Editing a minibinder against a Burkholderia bacteriophage protein

The target, a bacteriophage protein from Burkholderia (possibly one domain of it): MSKFRLPNEVTMIAMCAADQFAQLEALFDAVRSHLPEGSYERSLVDMGQGVASRYSAEMRRTAMPEVRHV

The starting binder: MEEKEEELEEEFFEALDELKPLTKDPKLFEKRKKFAHEMFELLKKLLERLEEKGDEESEEIKEIIQDFLPGIVEKIKAFLKELKKKKKKKK

Computed backbone of the complex, before any changes:
């Protein structure tokens, strides 16, 4: 029973993906702080940050063993 | 080391594609790959805009992105390395 809490490979892969999209969200947040409000580039980064956050949550939701969306 | 973003993108997807045979859920893999592709497209669009501006502020932001991206690539490579260790033990 050394793996009574070990998630399957699908869960591990999904959690890795969630982490990476969270890293991208952090990147966009850092870049955003250097862009002037109202600039086109800041709007693009804002959109990217939101998309990265949504993708991270989606991957994390997929990693949950009890609830899976097909 | 100036054209690194395209090299980093290629390294990322090379590592991601190595995960494909390890993923038992092809819908999960395709969704992750689609999301990653969309993220890199956004980053490329941003870098193009910054290149067009070419001012000092834009160069600083490019540097931030360039300093950050290798860590993202290294993380997926490290994860792949861990999975390959388990795959060697396979079964």
């Amino acid at each position: 029973m050394s793996k009574f809490r070990l998630p399957n490979e699908v869960t591990m892969i999904a959690m890795c993906a969630a982490d990476q999209f969270a890293q991208l969200e952090a990147l966009f947040d850092a870049v955003r702080s250097h862009l002037p409000e109202g600039s086109y580039e800041r709007s693009l980064v804002d959109m990217g940050q939101g998309v990265a956050s949504r993708y991270s949550a989606e991957m994390r939701r997929t990693a949950m063993p009890e609830v899976r969306h097909v | 080391m100036e054209e690194k973003e395209e090299e980093l993108e290629e390294e990322f997807f090379e590592a991601l594609d190595e995960l494909k045979p390890l993923t038992k859920d092809p819908k999960l893999f395709e969704k992750r790959k689609k999301f990653a592709h969309e993220m890199f497209e956004l980053l490329k669009k941003l870098l193009e805009r910054l290149e067009e501006k070419g001012d000092e502020e834009s160069e600083e932001i490019k540097e931030i992105i360039q300093d950050f991206l290798p860590g993202i690539v290294e993380k997926i490579k490290a994860f792949l390395k861990e999975l390959k260790k388990k795959k060697k033990k396979k079964k």

Every structure here, and the effect of every edit, is a computed prediction rather than a measurement.

1. With threonine in place of the binder's Ile64, asparagine in place of Lys75 and valine in place of Lys86, should this mutant bind worse than the starting design? Yes, it is predicted to bind far worse. The original residues, all on the binder's third helix, rest against target His34, Asp19 with Gln23, and Met12, respectively. The shorter replacements may not reach those partners, but the mutant has no reliable placement in which to check. The starting design remains the current lead.

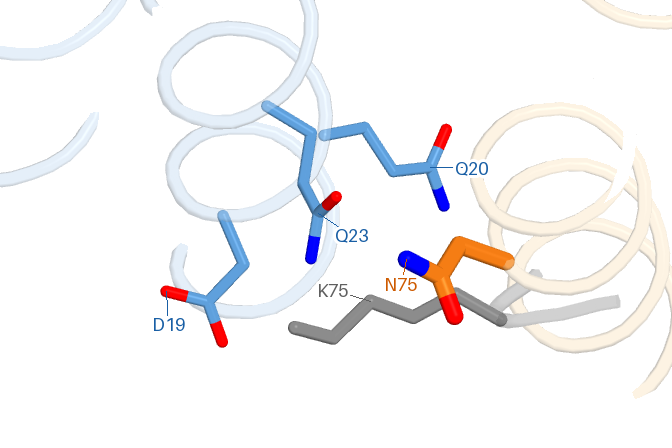
Asparagine in place of Lys75 near target Asp19, Gln20 and Gln23, with the old side chain gray, the new one orange and the target's residues blue. These views use one predicted model apiece and draw its polar contacts as dashes; a bond that most other predictions lack is treated as absent in the text.

2. Is a mutant with methionine in place of Leu28 expected to be at least as good as the current lead? No, it falls short. On the binder's second helix, Leu28 packs against target Met59 and Thr62. Methionine keeps Met59 and adds a backbone hydrogen bond with target Tyr55, but leaves Thr62. Binder Lys31 and Phe35 lose target Met59, and binder Glu38 loses its hydrogen bond to Tyr55. Despite some new contacts nearby, the longer side chain seems to unsettle this patch.

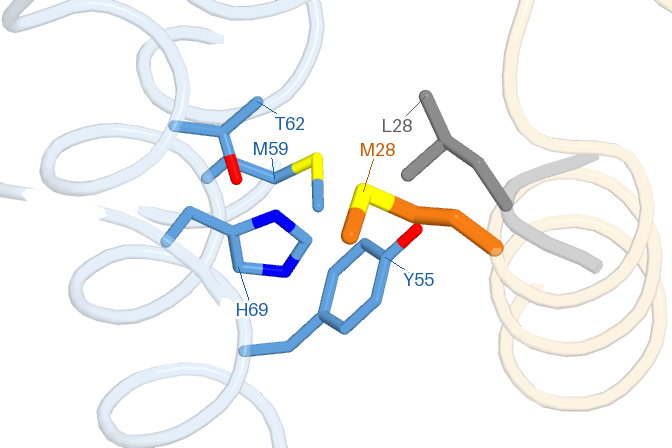
Methionine in place of Leu28, with the old binder laid onto the new pose, near target Tyr55, Met59 and Thr62.

3. Is methionine in place of Ile72 a predicted upgrade? Yes, an upgrade. At this third-helix position, both residues pack against target Leu24 and share a backbone hydrogen bond with target Gln20. Binder Ile64 and Ile65 actually lose packing, so the contacts do not explain the gain, though a flexible, unbranched side chain may settle more easily here. This mutant becomes the current lead.

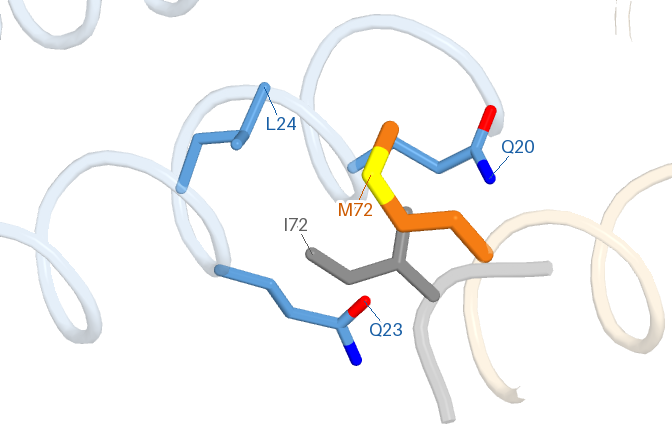
Methionine in place of Ile72, beside target Gln20, Gln23 and Leu24.

4. Do lysine in place of Leu28, isoleucine in place of Leu42 and glutamine in place of Arg49 make a better binder? No, a much poorer one is predicted, with no dependable pose. In the current lead, Leu28 sits among target Val10, Ile13, Ala14, Met59 and Thr62, largely nonpolar surroundings for a charge. Binder Leu42 touches target Leu44, and binder Arg49 forms a salt bridge with target Glu41 that glutamine cannot make. The buried charge and missing bridge are plausible costs, but neither is isolated.

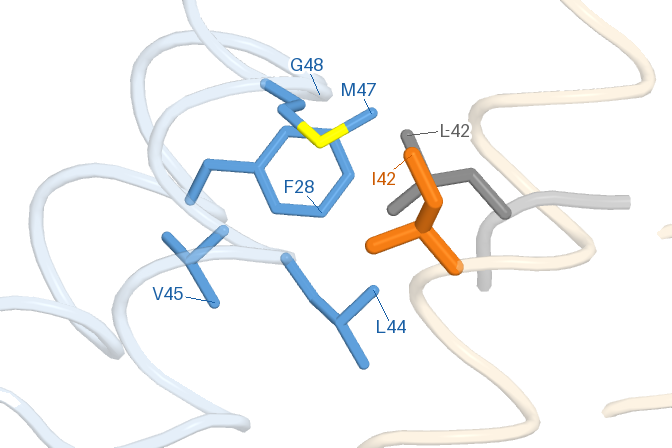
Isoleucine in place of Leu42, near target Phe28, Leu44, Met47 and Gly48.

5. Do leucine in place of Phe35, leucine in place of Met39 and methionine in place of Arg49 leave binding intact? No, they severely impair predicted binding, and no clear complex emerges. Binder Phe35 and Met39 cover the middle of the site, sharing target Phe21 and Tyr55, while binder Arg49 pairs with target Glu41. All the replacements are hydrophobic, so that quality alone appears insufficient; shape or the lost charge may matter.

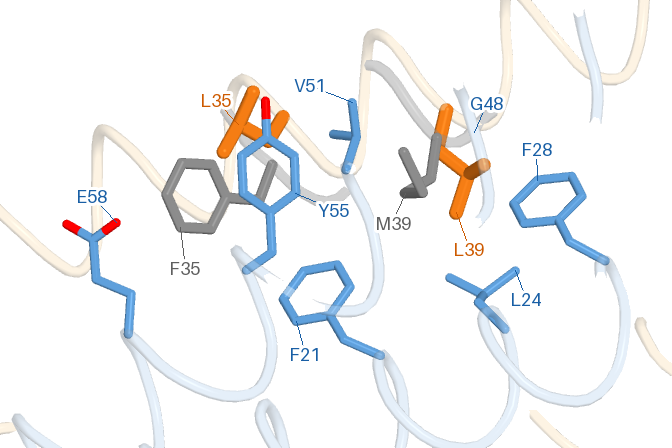
Leucine in place of both Met39 and Phe35, with the mutant laid onto the earlier design's pose, near target Phe21, Leu24, Tyr55 and Glu58.

6. Is the binder stronger with tyrosine in place of Leu19, isoleucine in place of Phe35 and phenylalanine in place of Met39? No, it is modelled as far weaker and finds no settled position. Binder Leu19, on the first helix, only grazes target Ile13. Binder Met39, however, fits among target Phe21, Leu24, Val51, Ala52 and Tyr55, where a rigid ring could be too bulky. Isoleucine also reshapes the neighbouring contact, so the cause remains uncertain.

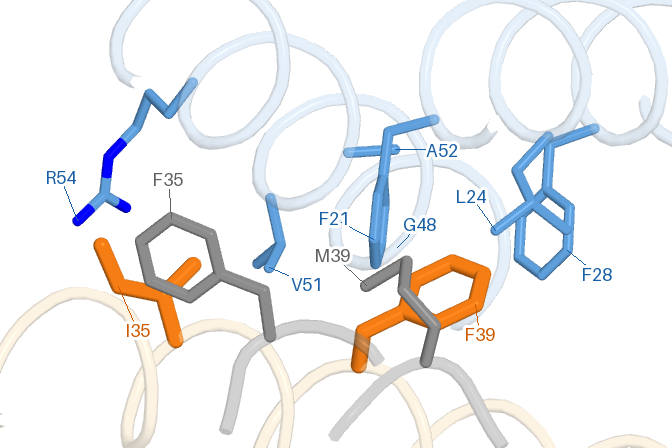
Phenylalanine in place of Met39 and isoleucine in place of Phe35, near target Phe21, Leu24, Val51 and Ala52.

7. Should alanine in place of Phe12, lysine in place of Glu57, leucine in place of Phe68 and isoleucine in place of Phe79 make binding worse? Yes, much worse in the prediction, which yields no trustworthy arrangement. Binder Phe12 and Glu57 hardly meet the target. Binder Phe68 covers target Gln23, Leu24 and Leu27, and binder Phe79 covers target Met12, Ile13 and Cys16. Removing several rings at once may thin both the interface and the binder's own core.

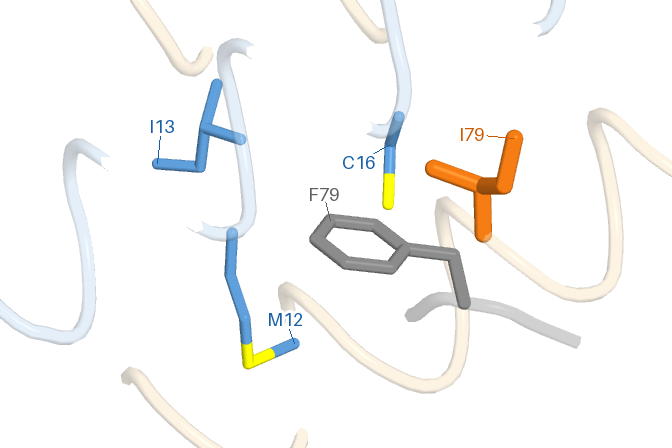
Isoleucine in place of Phe79, beside target Met12, Ile13 and Cys16.

8. With serine in place of Thr23, glutamine in place of Phe35, isoleucine in place of Leu42 and lysine in place of Glu57, does the mutant at least equal the current lead? Yes, and it is predicted to surpass it. Binder Gln35 gives up target Met59 but still packs on Phe21 and Tyr55, and it hydrogen-bonds to target Glu58. An amide plausibly suits this border between rings and an acid. Binder Ile42 keeps target Leu44 and adds Phe28, Met47 and Gly48. Binder Ser23, in a loop, loosens its contact with target Ile13, and binder Lys57 stays peripheral. No single edit can claim the gain, and all four carry forward.

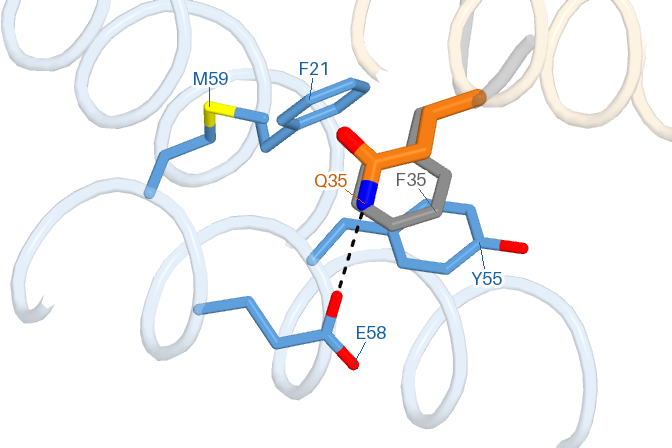
Glutamine in place of Phe35, among target Phe21, Tyr55, Glu58 and Met59.

9. Is valine in place of Phe68 an upgrade? No, it is a predicted downgrade. The binder's ring spans target Gln23, Leu24 and Leu27, whereas valine reaches only Leu27. Binder Phe12 picks up target Gln20 as binder Lys75 loses it. In this setting, the smaller side chain probably leaves useful surface uncovered.

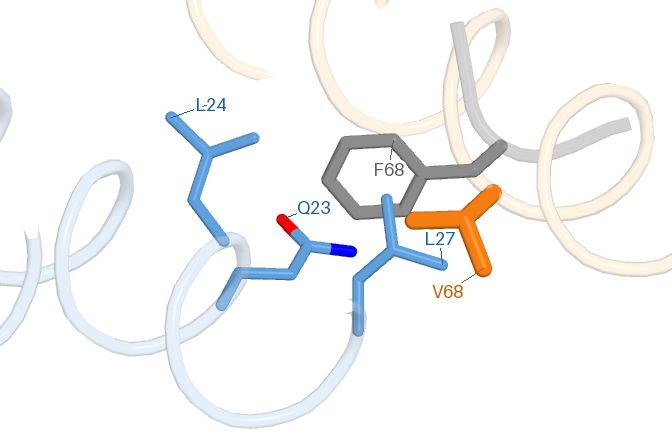
Valine in place of Phe68, beside target Gln23, Leu24 and Leu27.

10. Do leucine in place of Met39, histidine in place of Ile64 and alanine in place of Leu80 give a better binder? No, the two are predicted to be on par. Binder Leu39 loses target Phe28 but keeps methionine's other partners, suggesting that a similarly sized aliphatic residue can fill the pocket. Binder His64 just brushes target Leu27 and Val31, and binder position 80 makes no lasting contact either way. The current lead stands.

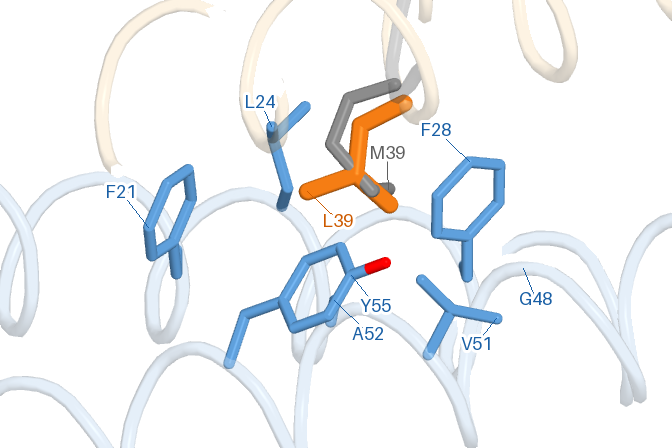
Leucine in place of Met39, among target Phe21, Leu24, Phe28, Val51 and Tyr55.

11. Does binding survive leucine in place of Lys24, phenylalanine in place of Leu28, glutamine in place of Phe68 and threonine in place of Met72? No, predicted binding is badly impaired, with no credible docking. In the current lead, the loop residue Lys24 touches target Pro7, Leu28 lies against target Met59 and Thr62, and Phe68 and Met72 both cover target Leu24. Making that cover polar could be costly, as could crowding position 28, but the effects cannot be separated.

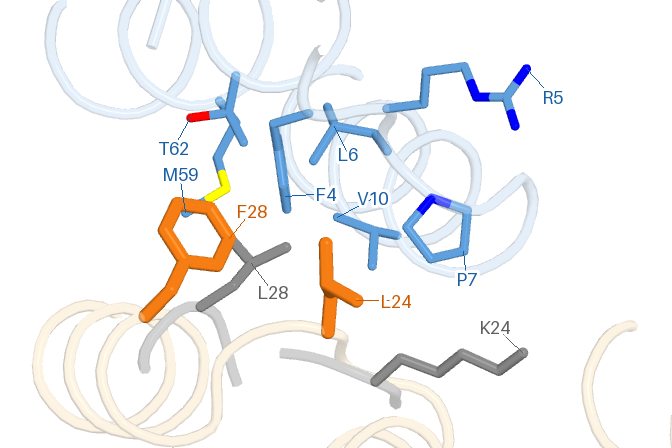
Phenylalanine in place of Leu28 and leucine in place of Lys24, with the mutant laid onto the earlier design's pose, near target Pro7, Val10, Met59 and Thr62.

12. Is a mutant with glutamate in place of Ile42, arginine in place of Lys53 and leucine in place of Lys75 a stronger binder? No, it is expected to be far weaker, and it docks differently. Binder position 42 moves from the nonpolar patch around target Phe28 and Leu44 to Gln20. Binder position 53 swaps its salt bridge from target Glu41 to Glu9, and binder position 75 moves from target Gln20 to Val51. An acid facing that nonpolar patch may disfavor the original pose, though it is not tested alone.

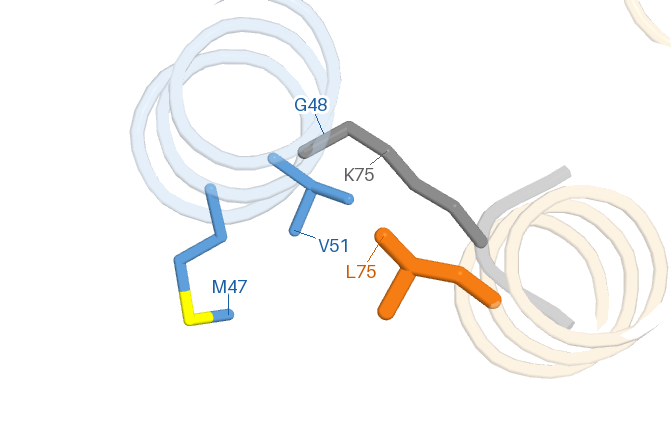
Leucine in place of Lys75, with the old binder laid onto the new pose, near target Met47, Gly48 and Val51.

13. Should valine in place of Leu28, valine in place of Ala36, alanine in place of Met39 and valine in place of Ile42 weaken the binder? Yes, greatly, by prediction, and its position becomes uncertain. Binder Ala36 scarcely reaches target Phe21. The other edits shrink the second helix's main hydrophobic contacts, most sharply at Met39, in the pocket lined by target Phe21, Leu24 and Val51. Together they probably leave gaps.

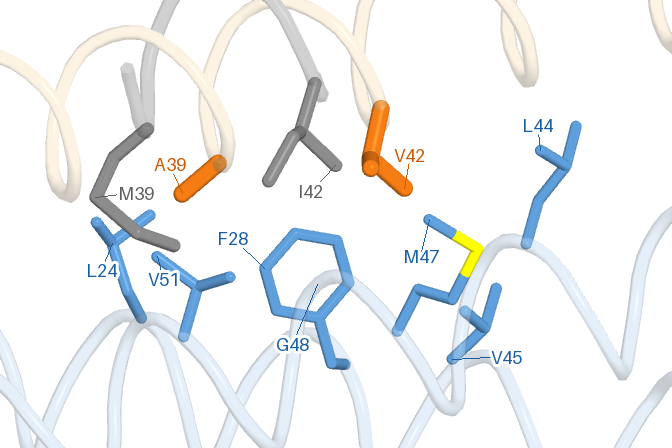
Alanine in place of Met39 and valine in place of Ile42, near target Leu24, Phe28, Leu44 and Val51.

14. Do isoleucine in place of Arg32, histidine in place of Ile64 and leucine in place of Ile76 keep the binder at least level with the current lead? Yes, and they are predicted to put it ahead. On the second helix, Ile32 forgoes arginine's hydrogen bond to target Gln20, keeps Ala17 and adds Met59, nonpolar partners that should suit it. Binder His64 and Leu76 touch the target only lightly. Binder Leu19 now packs on target Ile13, and binder Lys75 trades target Gln20 for a hydrogen bond to Gln23. The credit belongs to the set, which becomes the current lead.

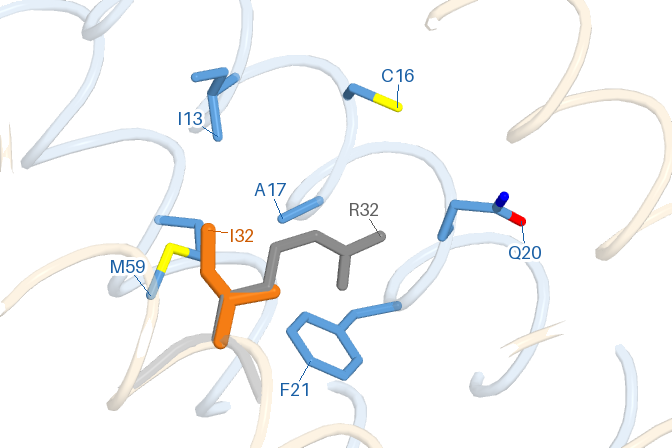
Isoleucine in place of Arg32, near target Ala17, Gln20 and Met59.

15. Is histidine in place of Asp25 an upgrade? No, more of a sidegrade in the prediction. In the binder's loop, histidine packs against target Val10, which aspartate only skims, while binder Leu28 exchanges target Thr62 for Ile13. This extra contact at the rim seems to add little, and the edit is not kept.

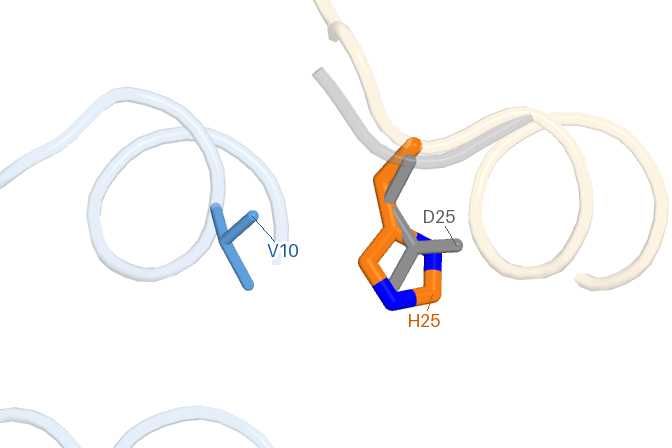
Histidine in place of Asp25, beside target Val10.

16. Does alanine in place of Lys53 make a better binder? No, the two are computed to be about equal. Alanine gives up the salt bridge and packing with target Glu41. Binder Arg49 also pairs with that glutamate, which may make the lysine redundant. The current lead is unchanged.

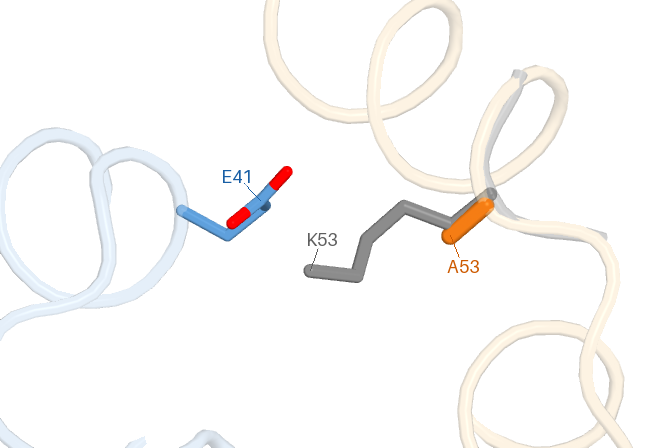
Alanine in place of Lys53, near target Glu41.

17. Do isoleucine in place of Glu2, leucine in place of Met39 and valine in place of Phe68 leave binding intact? Yes, predicted binding is essentially untouched. Binder position 2 has no regular target partner, and binder Leu39 keeps methionine's contacts while adding target Tyr55. Binder Val68 again reaches only target Leu27, while binder Met72 picks up target Gln23. Since valine alone hurts in mutant 9, its cost seems to depend on the surrounding sequence. These edits are not kept.

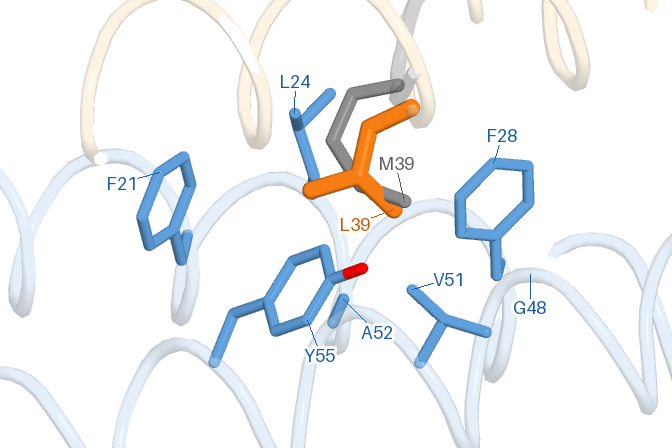
Leucine in place of Met39, among target Phe21, Leu24, Val51, Ala52 and Tyr55.

The best design is mutant 14, predicted to bind far better than the start. It carries Ser23, Ile32, Gln35, Ile42, Lys57, His64, Met72 and Leu76.

Its sequence: MEEKEEELEEEFFEALDELKPLSKDPKLFEKIKKQAHEMFEILKKLLERLEEKGDEKSEEIKEHIQDFLPGMVEKLKAFLKELKKKKKKKK

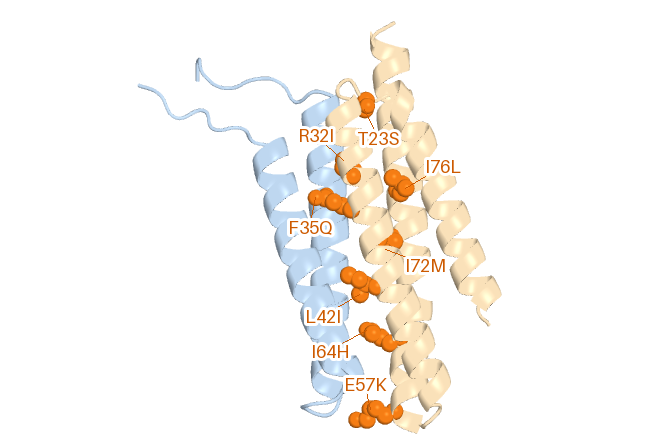
The whole final complex, with the target pale blue, the binder pale orange and the side chains that differ from the start as orange spheres.

For this target, the predictions favor medium-sized hydrophobic side chains along the binder's second helix: Leu28 against target Met59 and Thr62, methionine or leucine at 39 in the pocket by target Phe21 and Leu24, and isoleucine at 32 and 42. Binder Gln35 can both pack on the target's rings and bond to its Glu58. The support for Ile32, Gln35 and Ile42 comes only from combined edits. On the third helix, the predictions favor Met72 over target Leu24 and, depending on context, Phe68 beside it. Binder Phe79 covers target Met12, Ile13 and Cys16, and binder Arg49 pairs with target Glu41; both are prudent to keep, though neither is tested alone. Binder positions 25 and 53 appear more forgiving.

The predictions argue against methionine at binder position 28 and, less directly, against charges at 28 or 42, a ring or a very small residue at 39, and shrinking several hydrophobic contacts or making them polar all at once.